Researcher: The target is a DUF4397 domain-containing protein from Pseudomonadota: MTQLSVSKCDNELYVIAIPVSPNGGTAAVEVLHISSGYNDPVNYSINLGSVLVPGGTYSITMMGINWGGPAAFAVNLNGTPYTFSDGSGKLGLVWNQSVNVTVNR

The starting antibody Fv, numbered sequentially along each chain, is: VH: QVQLVQSGAEVKKPGASVKVSCKASGYTNDANDAHWVRQAPGQGLEWMGRISLLIGFAKYAPRLQDRVTMTRDTSTSTVYMELSSLRSEDTAVYYCARSHGNKYSPDYGLEYWGQGTTVTVSS VL: DVVMTQSPLSLPVTLGQPASISCKSSQSLVLSGGNTYLNWFQQRPGQSPRRLIYKLSKRVSGVPDRFSGSGSGTDFTLKISRVEAEDVGVYYCMQDLQTPYTFGQGTRLEIK

Co-folded model of the target and the binder:
């Protein structure tokens, strides 16, 4: 129902869900953690209801980490695209973006 | 040359806690996760969890999540694993492992392993 | 949890002969469009594990070319083309597609 998918991951992506309402619990949840080499294809999908509490509201934080060379990330969260790219070669945490989502019942 | 050096062997009684350290050298950044894997005598390998040095978020194996805590100290490039409420079945060699962490050789986790730390839990 | 099942659990081999170790996962380890998240580790007697193969078939730098990995989404094989004395030890497959990461039970390779 509430889908998150990843179509680019160069190199490492954490997606962390932090409850912002009491009915989502109190603990942060690692929704996914994937990594991929340069130019490797990625097509991963997860139903947020399988790992989060339905009806809960979460801050979904997407953190992209670069190991070298250009960085690129593409996430679709419930139909809305979130993307990042950077050709500078900056290493470490290069993308950190949050959005609130209520997980469908 | 990446090197992981772990703290020394521990002997503990049931119900106690143990904290094992793993210090890294030769890394150019802290972009990589640190993992903990244990091996009971005569048994296979069990992944216990990992911690991101960069963001500090840890993920634990569900079997252990009530008793394990992983922390890091980025200033010393050291990670820690603490296991509480020890039982005899926690007797094992505890390994830390990390990937190579530079832009010239980007590798995935579990490439470099510490020497292991023997933890013995006995009455 | 993804269950990893190895066979055989014990593998006596004559020096210079090939060896083959099988690993089966309870679900596909293929991430759509590409990589297979299957690894092989070697643990020599008294030593820490070391990774031999990652992403199904890629050798870690410094691993001899007599080691090769292959397979499908759920059935995997590690091959040693000519076993040497230094190959004695326990071999583990491992999946790193999803947490908890899980290992096979291990295959003990011995020279007979």
């Amino acid at each position: 129902m509430t889908q998150l998918s990843v179509s680019k991951c160069d190199n490492e992506l954490y997606v962390i869900a932090i409850p912002v309402s009491p009915n989502g619990g109190t603990a942060a949840v690692e929704v996914l953690h994937i990594s991929s080499g340069y130019n490797d294809p990625v097509n991963y999908s997860i139903n947020l209801g399988s790992v989060l509490v339905p009806g809960g509201t979460y801050s979904i934080t997407m953190m992209g980490i670069n190991w070298g060379g250009p960085a690129a990330f593409a996430v679709n969260l419930n139909g809305t695209p979130y993307t990042f790219s950077d050709g500078s070669g900056k290493l470490g945490l290069v993308w950190n973006q949050s959005v609130n989502v209520t997980v469908n019942r | 040359q990446v090197q992981l050096v772990q703290s020394g062997a521990e002997v503990k009684k049931p119900g106690a806690s143990v904290k094992v350290s793993c210090k890294a050298s030769g890394y150019t950044n802290d972009a990589n996760d640190a993992h903990w894997v244990r091996q009971a005598p005569g048994q296979g390998l069990e992944w216990m969890g990992r911690i991101s040095l960069l963001i500090g978020f840890a993920k634990y194996a569900p079997r252990l999540q009530d008793r394990v805590t992983m922390t890091r100290d980025t200033s010393t490039s050291t990670v820690y694993m603490e296991l509480s409420s020890l039982r005899s079945e926690d007797t094992a060699v505890y390994y830390c492992a990390r990937s190579h962490g530079n832009k010239y050789s980007p590798d995935y986790g579990l490439e470099y392993w510490g020497q292991g730390t023997t933890v013995t839990v006995s009455s | 949890d993804v269950v990893m099942t190895q066979s055989p659990l014990s593998l006596p081999v004559t020096l210079g002969q090939p060896a083959s170790i099988s690993c089966k996962s309870s679900q596909s380890l293929v991430l759509s469009g590409g990589n297979t998240y299957l690894n092989w580790f070697q643990q020599r007697p008294g030593q820490s594990p070391r990774r031999l193969i990652y992403k199904l078939s890629k050798r870690v730098s410094g691993v001899p070319d007599r080691f090769s990995g292959s397979g499908s989404g759920t059935d995997f094989t590690l091959k040693i083309s000519r076993v040497e004395a230094e190959d004695v030890g326990v071999y583990y497959c491992m999946q790193d597609l999803q947490t908890p990461y899980t290992f096979g039970q291990g295959t003990r390779l011995e020279i007979k």

All structures here are computed rather than measured, so every effect on binding is a prediction.

Is VH Arg50Trp/Lys103Tyr beneficial, detrimental or neutral?

Modeller: Strongly detrimental, by prediction. VH Arg50 forms a salt bridge with target Glu30 and a hydrogen bond with target His33, while VH Lys103 rests against target Gly68. The candidate cannot be placed reliably, but tryptophan cannot supply that charge pair, a plausible cost.

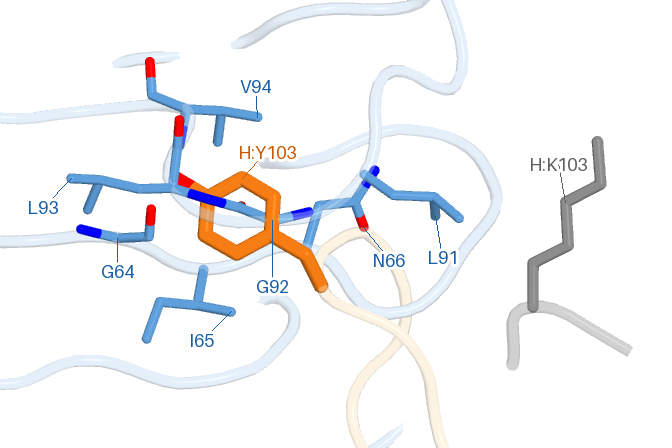
VH Lys103Tyr is overlaid on the earlier pose near target Ile65, Asn66 and Leu93, with the old side chain gray, the new orange and the target blue. The close-ups each come from a single predicted structure, whose polar contacts are dashed; only those that persist from model to model count as bonds in the text.

Researcher: Should VH Arg50Gly/Asp107Glu/Tyr108Phe keep, gain or lose binding?

Modeller: It is likely to lose a great deal, and no dependable pose emerges. Glycine removes the side chain that pairs with target Glu30. That seems more disruptive than the two conservative changes, though their effects are not separated.

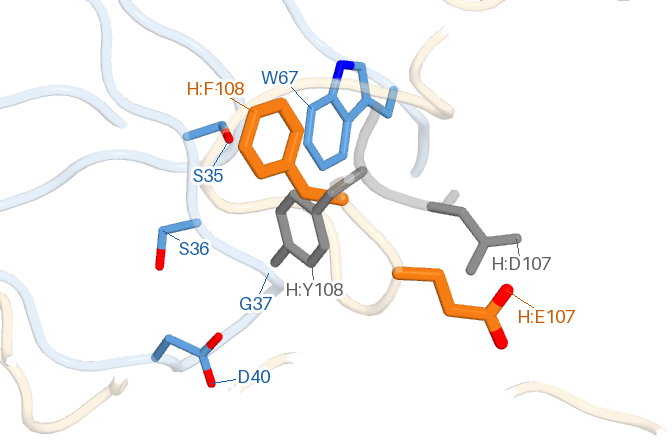
VH Asp107Glu/Tyr108Phe is overlaid on the earlier pose near target Ser35, Asp40 and Trp67.

Researcher: What does VH Leu54Val/Phe57Tyr/Lys103Leu do to target engagement?

Modeller: Probably little, so the starting design remains the incumbent. The smaller VH Val54 keeps target Ile65 and Leu93 but loses Gly92. VH Tyr57 trades target Ala28 and Val29 for Tyr14 and a hydrogen bond to the Glu30 backbone. VH Leu103 still meets target Gly68. With some new packing elsewhere, these exchanges appear to balance.

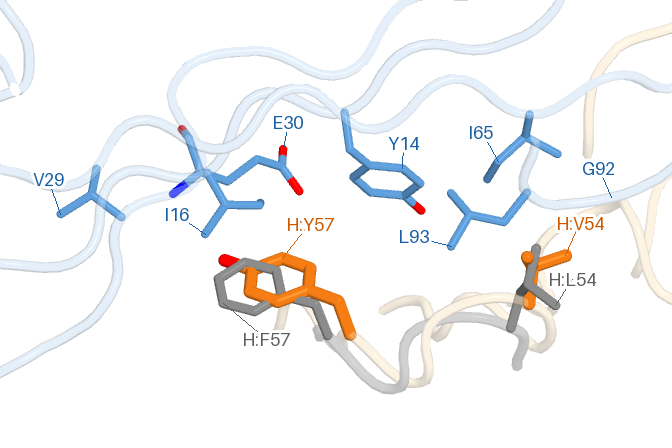
VH Leu54Val/Phe57Tyr is shown with target Tyr14, Glu30, Ile65 and Leu93.

Researcher: Which label fits VH Pro106Gly/Tyr108Ile?

Modeller: Strongly beneficial in the prediction, making this the incumbent. In CDR-H3, VH Pro106 lies against target Trp67, whereas glycine hydrogen-bonds through its backbone to target Ser35. VH Ile108 retains target Trp67 and exchanges Ser35 for Glu12. VH Lys103 also gains backbone hydrogen bonds to target Asn11 and Tyr38. Glycine's flexibility may let the loop settle closer, although either change could contribute.

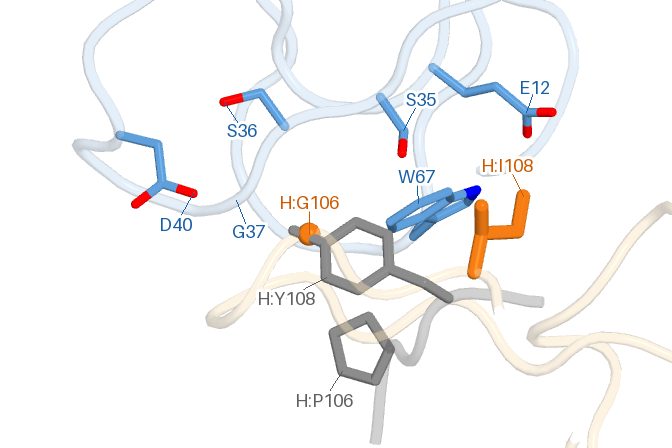
VH Pro106Gly/Tyr108Ile is shown with target Glu12, Ser35 and Trp67.

Researcher: Is VH Ser52Val/Lys103Thr expected to keep, gain or lose binding?

Modeller: A large loss is likely. The small VH Ser52 sits against target Tyr14, and VH Lys103 bonds through its backbone. Both replacements branch near the backbone and might crowd these sites, but there is no trustworthy pose to confirm it.

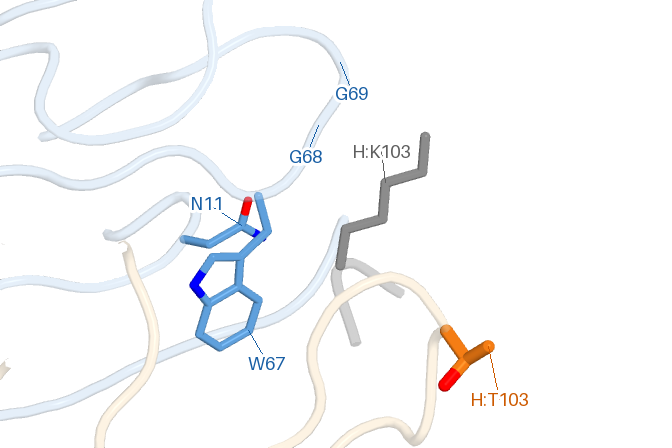
VH Lys103Thr is overlaid on the earlier pose near target Asn11, Trp67 and Gly68.

Researcher: Predict the effect of VH Leu54Phe/Lys103Ser on engagement.

Modeller: Probably much weaker. VH Phe54 keeps target Ile65 and Gly92 but loses Leu93, perhaps because a rigid ring fits this patch poorly. VH Ser103 preserves both backbone bonds while moving from target Gly68 to Trp67. These modest differences do not fully explain the drop.

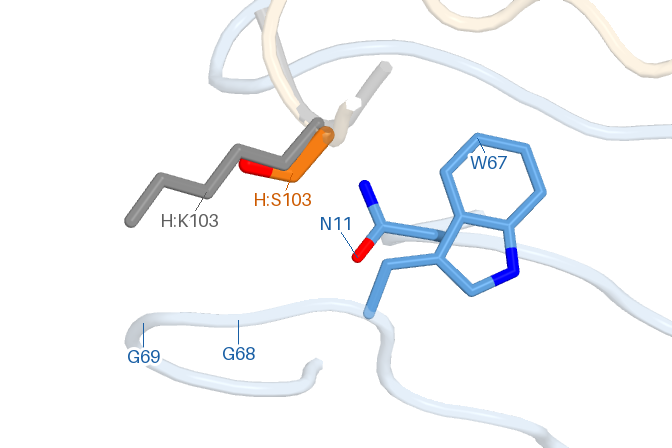
VH Lys103Ser is shown with target Asn11, Trp67 and Gly68.

Researcher: How would you classify VH Ser105Tyr/Gly106Tyr with VL Ser32Met?

Modeller: As strongly detrimental, by prediction. VH Tyr106 contacts target Asn11, Ser36, Gly37 and Trp67, but the Ser35 bond disappears, as do VH Lys103's contacts. VH position 105 stays marginal, and VL Met32 replaces a hydrogen bond to target Asn43 with packing. Added bulk apparently cannot repay the lost bonds.

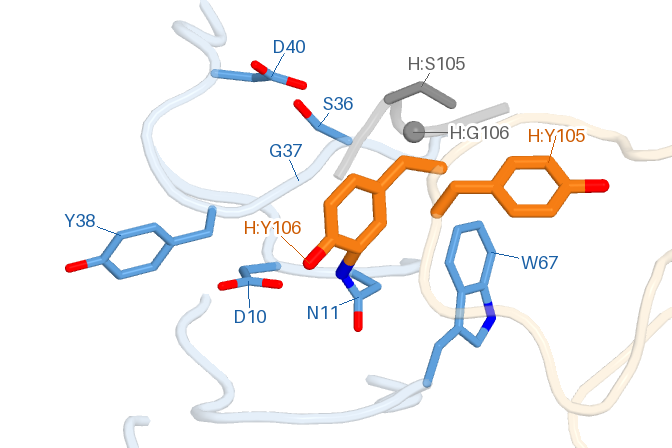
VH Ser105Tyr/Gly106Tyr is shown with target Asn11, Ser36, Gly37 and Trp67.

Researcher: What is expected for binding with VH Asn32Tyr/Gly106His?

Modeller: A likely loss. VH Tyr32 gives up asparagine's hydrogen bond to target Glu12. VH His106 bonds to target Asp40 instead of Ser35, while VH Lys103 loses both backbone bonds, suggesting that a side chain at VH position 106 displaces the loop.

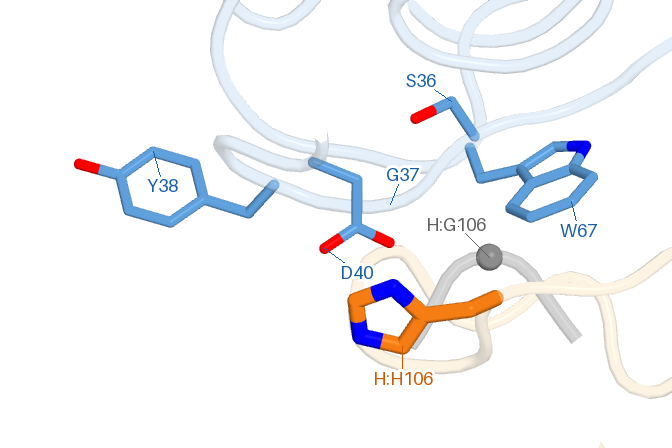
VH Gly106His is shown with target Gly37, Tyr38 and Asp40.

Researcher: How does VH Tyr104Trp/Gly106Arg/Asp107Tyr affect engagement?

Modeller: It probably weakens it. VH Trp104 loses tyrosine's contact with target Tyr38, and VH Arg106 and Tyr107 only graze the surface. The loop's backbone bonds to target Asn11, Ser35 and Tyr38 vanish, with the larger side chains offering little in return.

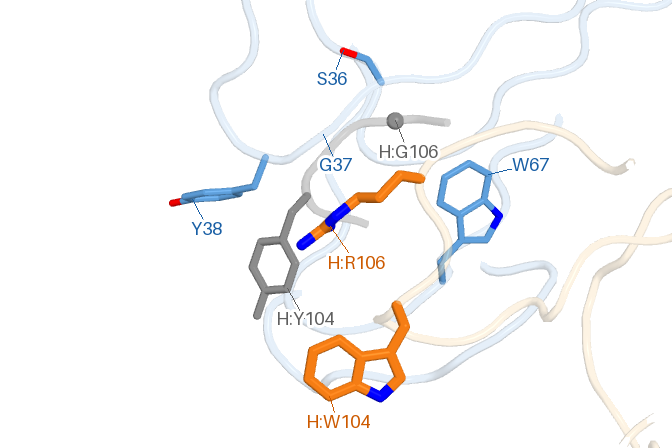
VH Tyr104Trp/Gly106Arg is shown with target Gly37, Tyr38 and Trp67.

Researcher: Is VH Lys103Gln/Tyr104Leu with VL Ser32Pro beneficial, detrimental or neutral?

Modeller: Predicted to be detrimental. VH Gln103 holds target Tyr38 and Gly68 but loses Asn11, and VH Leu104 merely brushes target Tyr38. VL Pro32, lacking a hydrogen-bond donor, touches target Asn43 without serine's bond. Several small losses may add up.

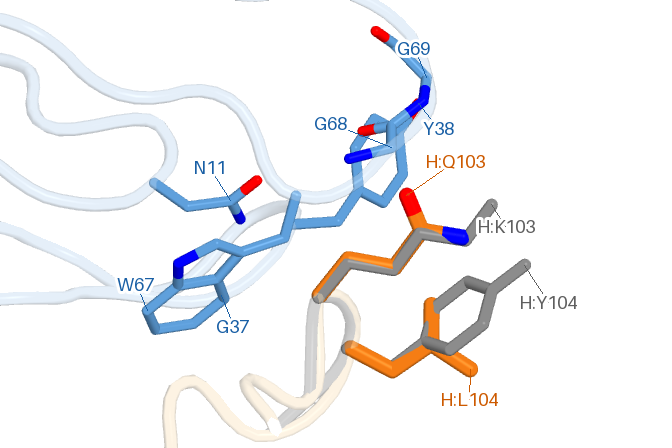
VH Lys103Gln/Tyr104Leu is shown with target Asn11, Tyr38 and Gly68.

Researcher: Should VH Gly106Pro/Asp107Ser/Ile108Leu keep, gain or lose binding?

Modeller: It is likely to lose binding. VH Leu108 adds target His33, Ile34 and Ser35 to its contacts, and VH Ser107 sheds only a glancing one. With proline back, however, the loop's three backbone bonds are gone. They seem to matter more than the broader packing.

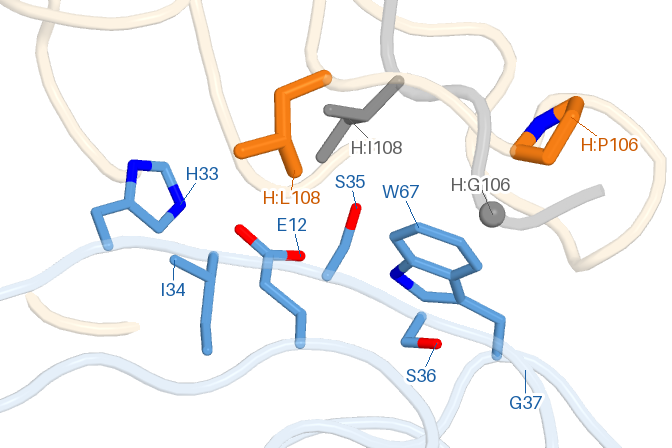
VH Gly106Pro/Ile108Leu is shown with target Glu12, His33, Ser35 and Trp67.

Researcher: Predict engagement for VH Tyr104Asn/Gly106Tyr.

Modeller: Probably weaker. VH Asn104 no longer reaches target Tyr38, and VH Tyr106 leans on target Gly37 instead of bonding to Ser35. VH Lys103 again loses both backbone bonds, consistent with this loop shape needing glycine.

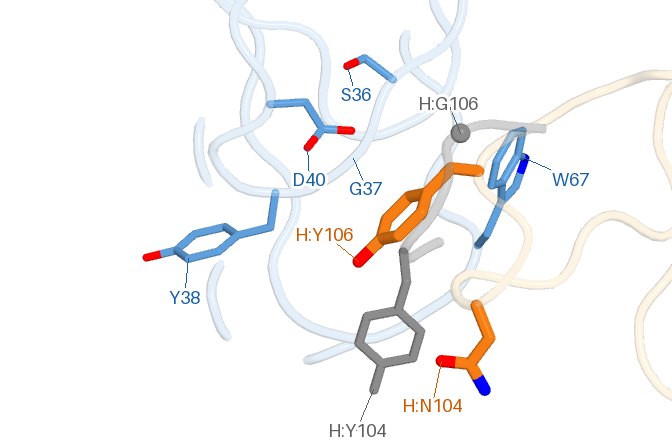
VH Tyr104Asn/Gly106Tyr is shown with target Gly37 and Tyr38.

Researcher: Which label fits VH Asp33Asn/Tyr104His/Leu110Met?

Modeller: Beneficial, by prediction, and this candidate becomes the incumbent. In CDR-H1, VH Asp33 puts a negative charge beside target Glu12. Neutral asparagine hydrogen-bonds to that glutamate and keeps the bond to target Tyr14. VH His104 gives up packing against target Tyr38, VH position 110 still makes no lasting contact, and VH Lys103 loses its bond to target Asn11. Relief of repulsion is the likeliest explanation, though it is not isolated.

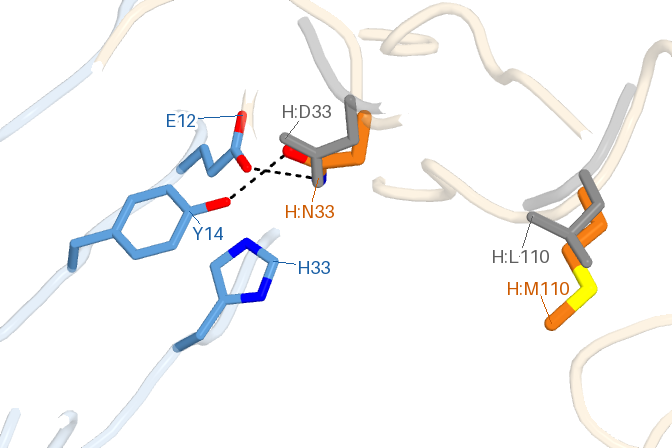
VH Asp33Asn/Leu110Met is shown with target Glu12, Tyr14 and His33.

Researcher: What is expected for binding with VH Ile55Arg and VL Leu31Tyr?

Modeller: Likely a large loss, with no reliable placement. VH Ile55 nestles against target Tyr14 and Met63, and VL Leu31 against target Tyr44. Arginine would bring charge into a largely nonpolar patch, while tyrosine might crowd the VL contact.

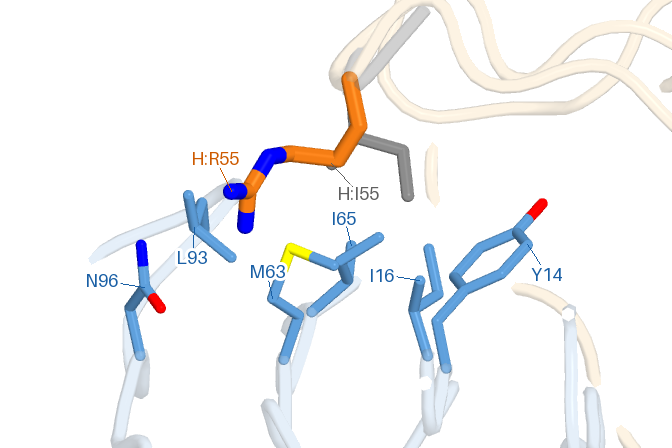
VH Ile55Arg is overlaid on the earlier pose near target Tyr14, Met63 and Ile65.

Researcher: What does VH Arg50Phe/Lys103Ser do to engagement?

Modeller: It probably weakens it greatly, leaving the pose uncertain. In the incumbent, VH Arg50 pairs with target Glu30, and VH Lys103 now pairs with target Asp10. Removing both positive charges plausibly deprives this acidic surface of its partners.

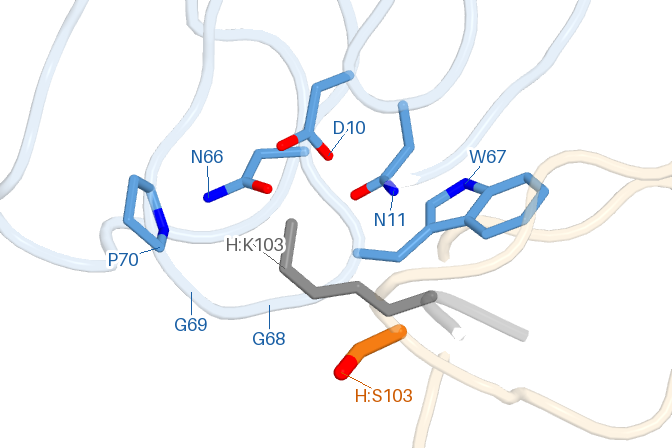
VH Lys103Ser is shown with target Asp10, Asn11 and Gly68.

Researcher: How would you classify VH Asn33Ile/Ser52Pro/Leu54Gly?

Modeller: As strongly detrimental in the prediction, with no convincing pose. Isoleucine cannot reproduce the hydrogen bonds to target Glu12 and Tyr14, glycine has no side chain to cover target Ile65 and Leu93, and proline may distort CDR-H2.

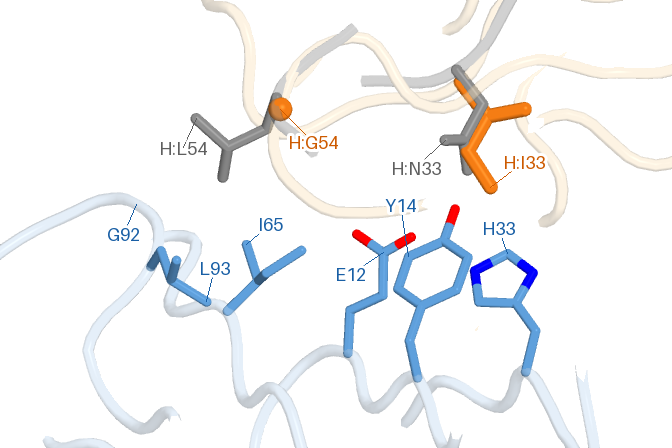
VH Asn33Ile/Leu54Gly is overlaid on the earlier pose near target Glu12, Tyr14, Ile65 and Leu93.

Researcher: Should VH Ser52Asn/Ile55Ala/Asn102Ser keep, gain or lose binding?

Modeller: It is likely to lose a great deal. VH Asn52 bonds to target Glu12 instead of resting on Tyr14, and VH Ala55 meets target Ile65 instead of Tyr14 and Met63. VH position 102 stays peripheral. The antibody shifts, with VH Leu54 leaving target Leu93 and VH Phe57 moving from target Ile16 and Ala28 to Tyr14 and Met63, perhaps filling the space isoleucine vacates.

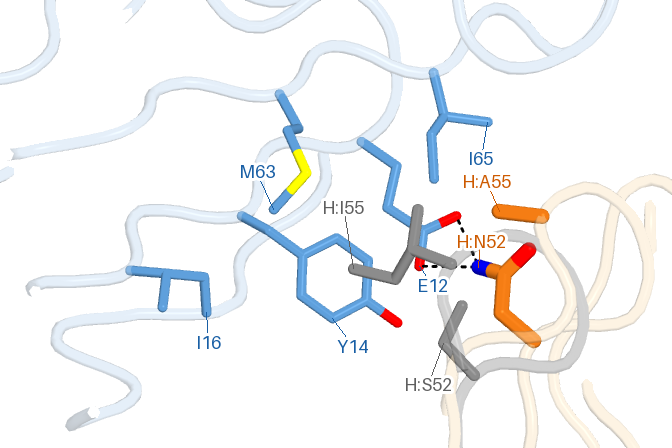
VH Ser52Asn/Ile55Ala is shown with target Glu12, Tyr14, Met63 and Ile65.

Researcher: Which design is best overall?

Modeller: The one carrying VH Asp33Asn/Tyr104His/Pro106Gly/Tyr108Ile/Leu110Met, with VL unchanged. It is predicted to be far better than the start, with moderate confidence in its interface: VH: QVQLVQSGAEVKKPGASVKVSCKASGYTNDANNAHWVRQAPGQGLEWMGRISLLIGFAKYAPRLQDRVTMTRDTSTSTVYMELSSLRSEDTAVYYCARSHGNKHSGDIGMEYWGQGTTVTVSS VL: DVVMTQSPLSLPVTLGQPASISCKSSQSLVLSGGNTYLNWFQQRPGQSPRRLIYKLSKRVSGVPDRFSGSGSGTDFTLKISRVEAEDVGVYYCMQDLQTPYTFGQGTRLEIK

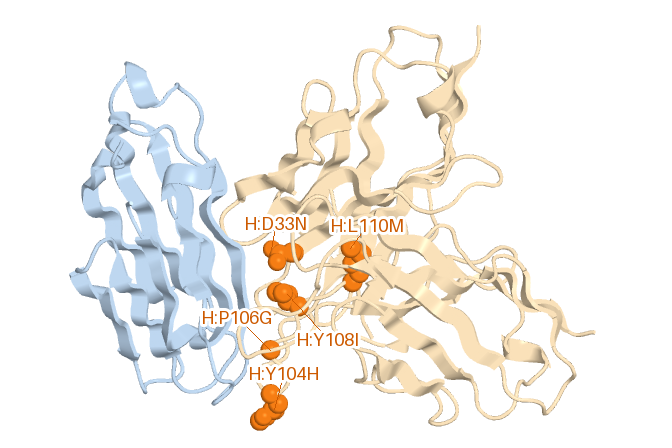
The final complex shows the target in pale blue and the binder in pale orange, with changed side chains as orange spheres.

Researcher: What does this target want from a binder?

Modeller: The predictions favor matching its acidic residues: positive VH Arg50 and Lys103 opposite target Glu30 and Asp10, and neutral, hydrogen-bonding VH Asn33 beside target Glu12.

They also favor nonpolar packing, with VH Leu54 on target Ile65 and Leu93, VH Ile55 on target Tyr14 and Met63, an aromatic VH residue 57 on target Ile16, and VL Leu31 on target Tyr44. In CDR-H3, they prefer VH Gly106 together with Ile108, which covers target Trp67 while the loop backbone approaches target Ser35 and Tyr38.

Because the changes come in groups, individual preferences remain inferences. The predictions argue against replacing VH Arg50, enlarging VH Ser52, charging or shrinking VH Ile55, and adding a side chain at VH position 106, where extra contacts come with the loss of backbone hydrogen bonds.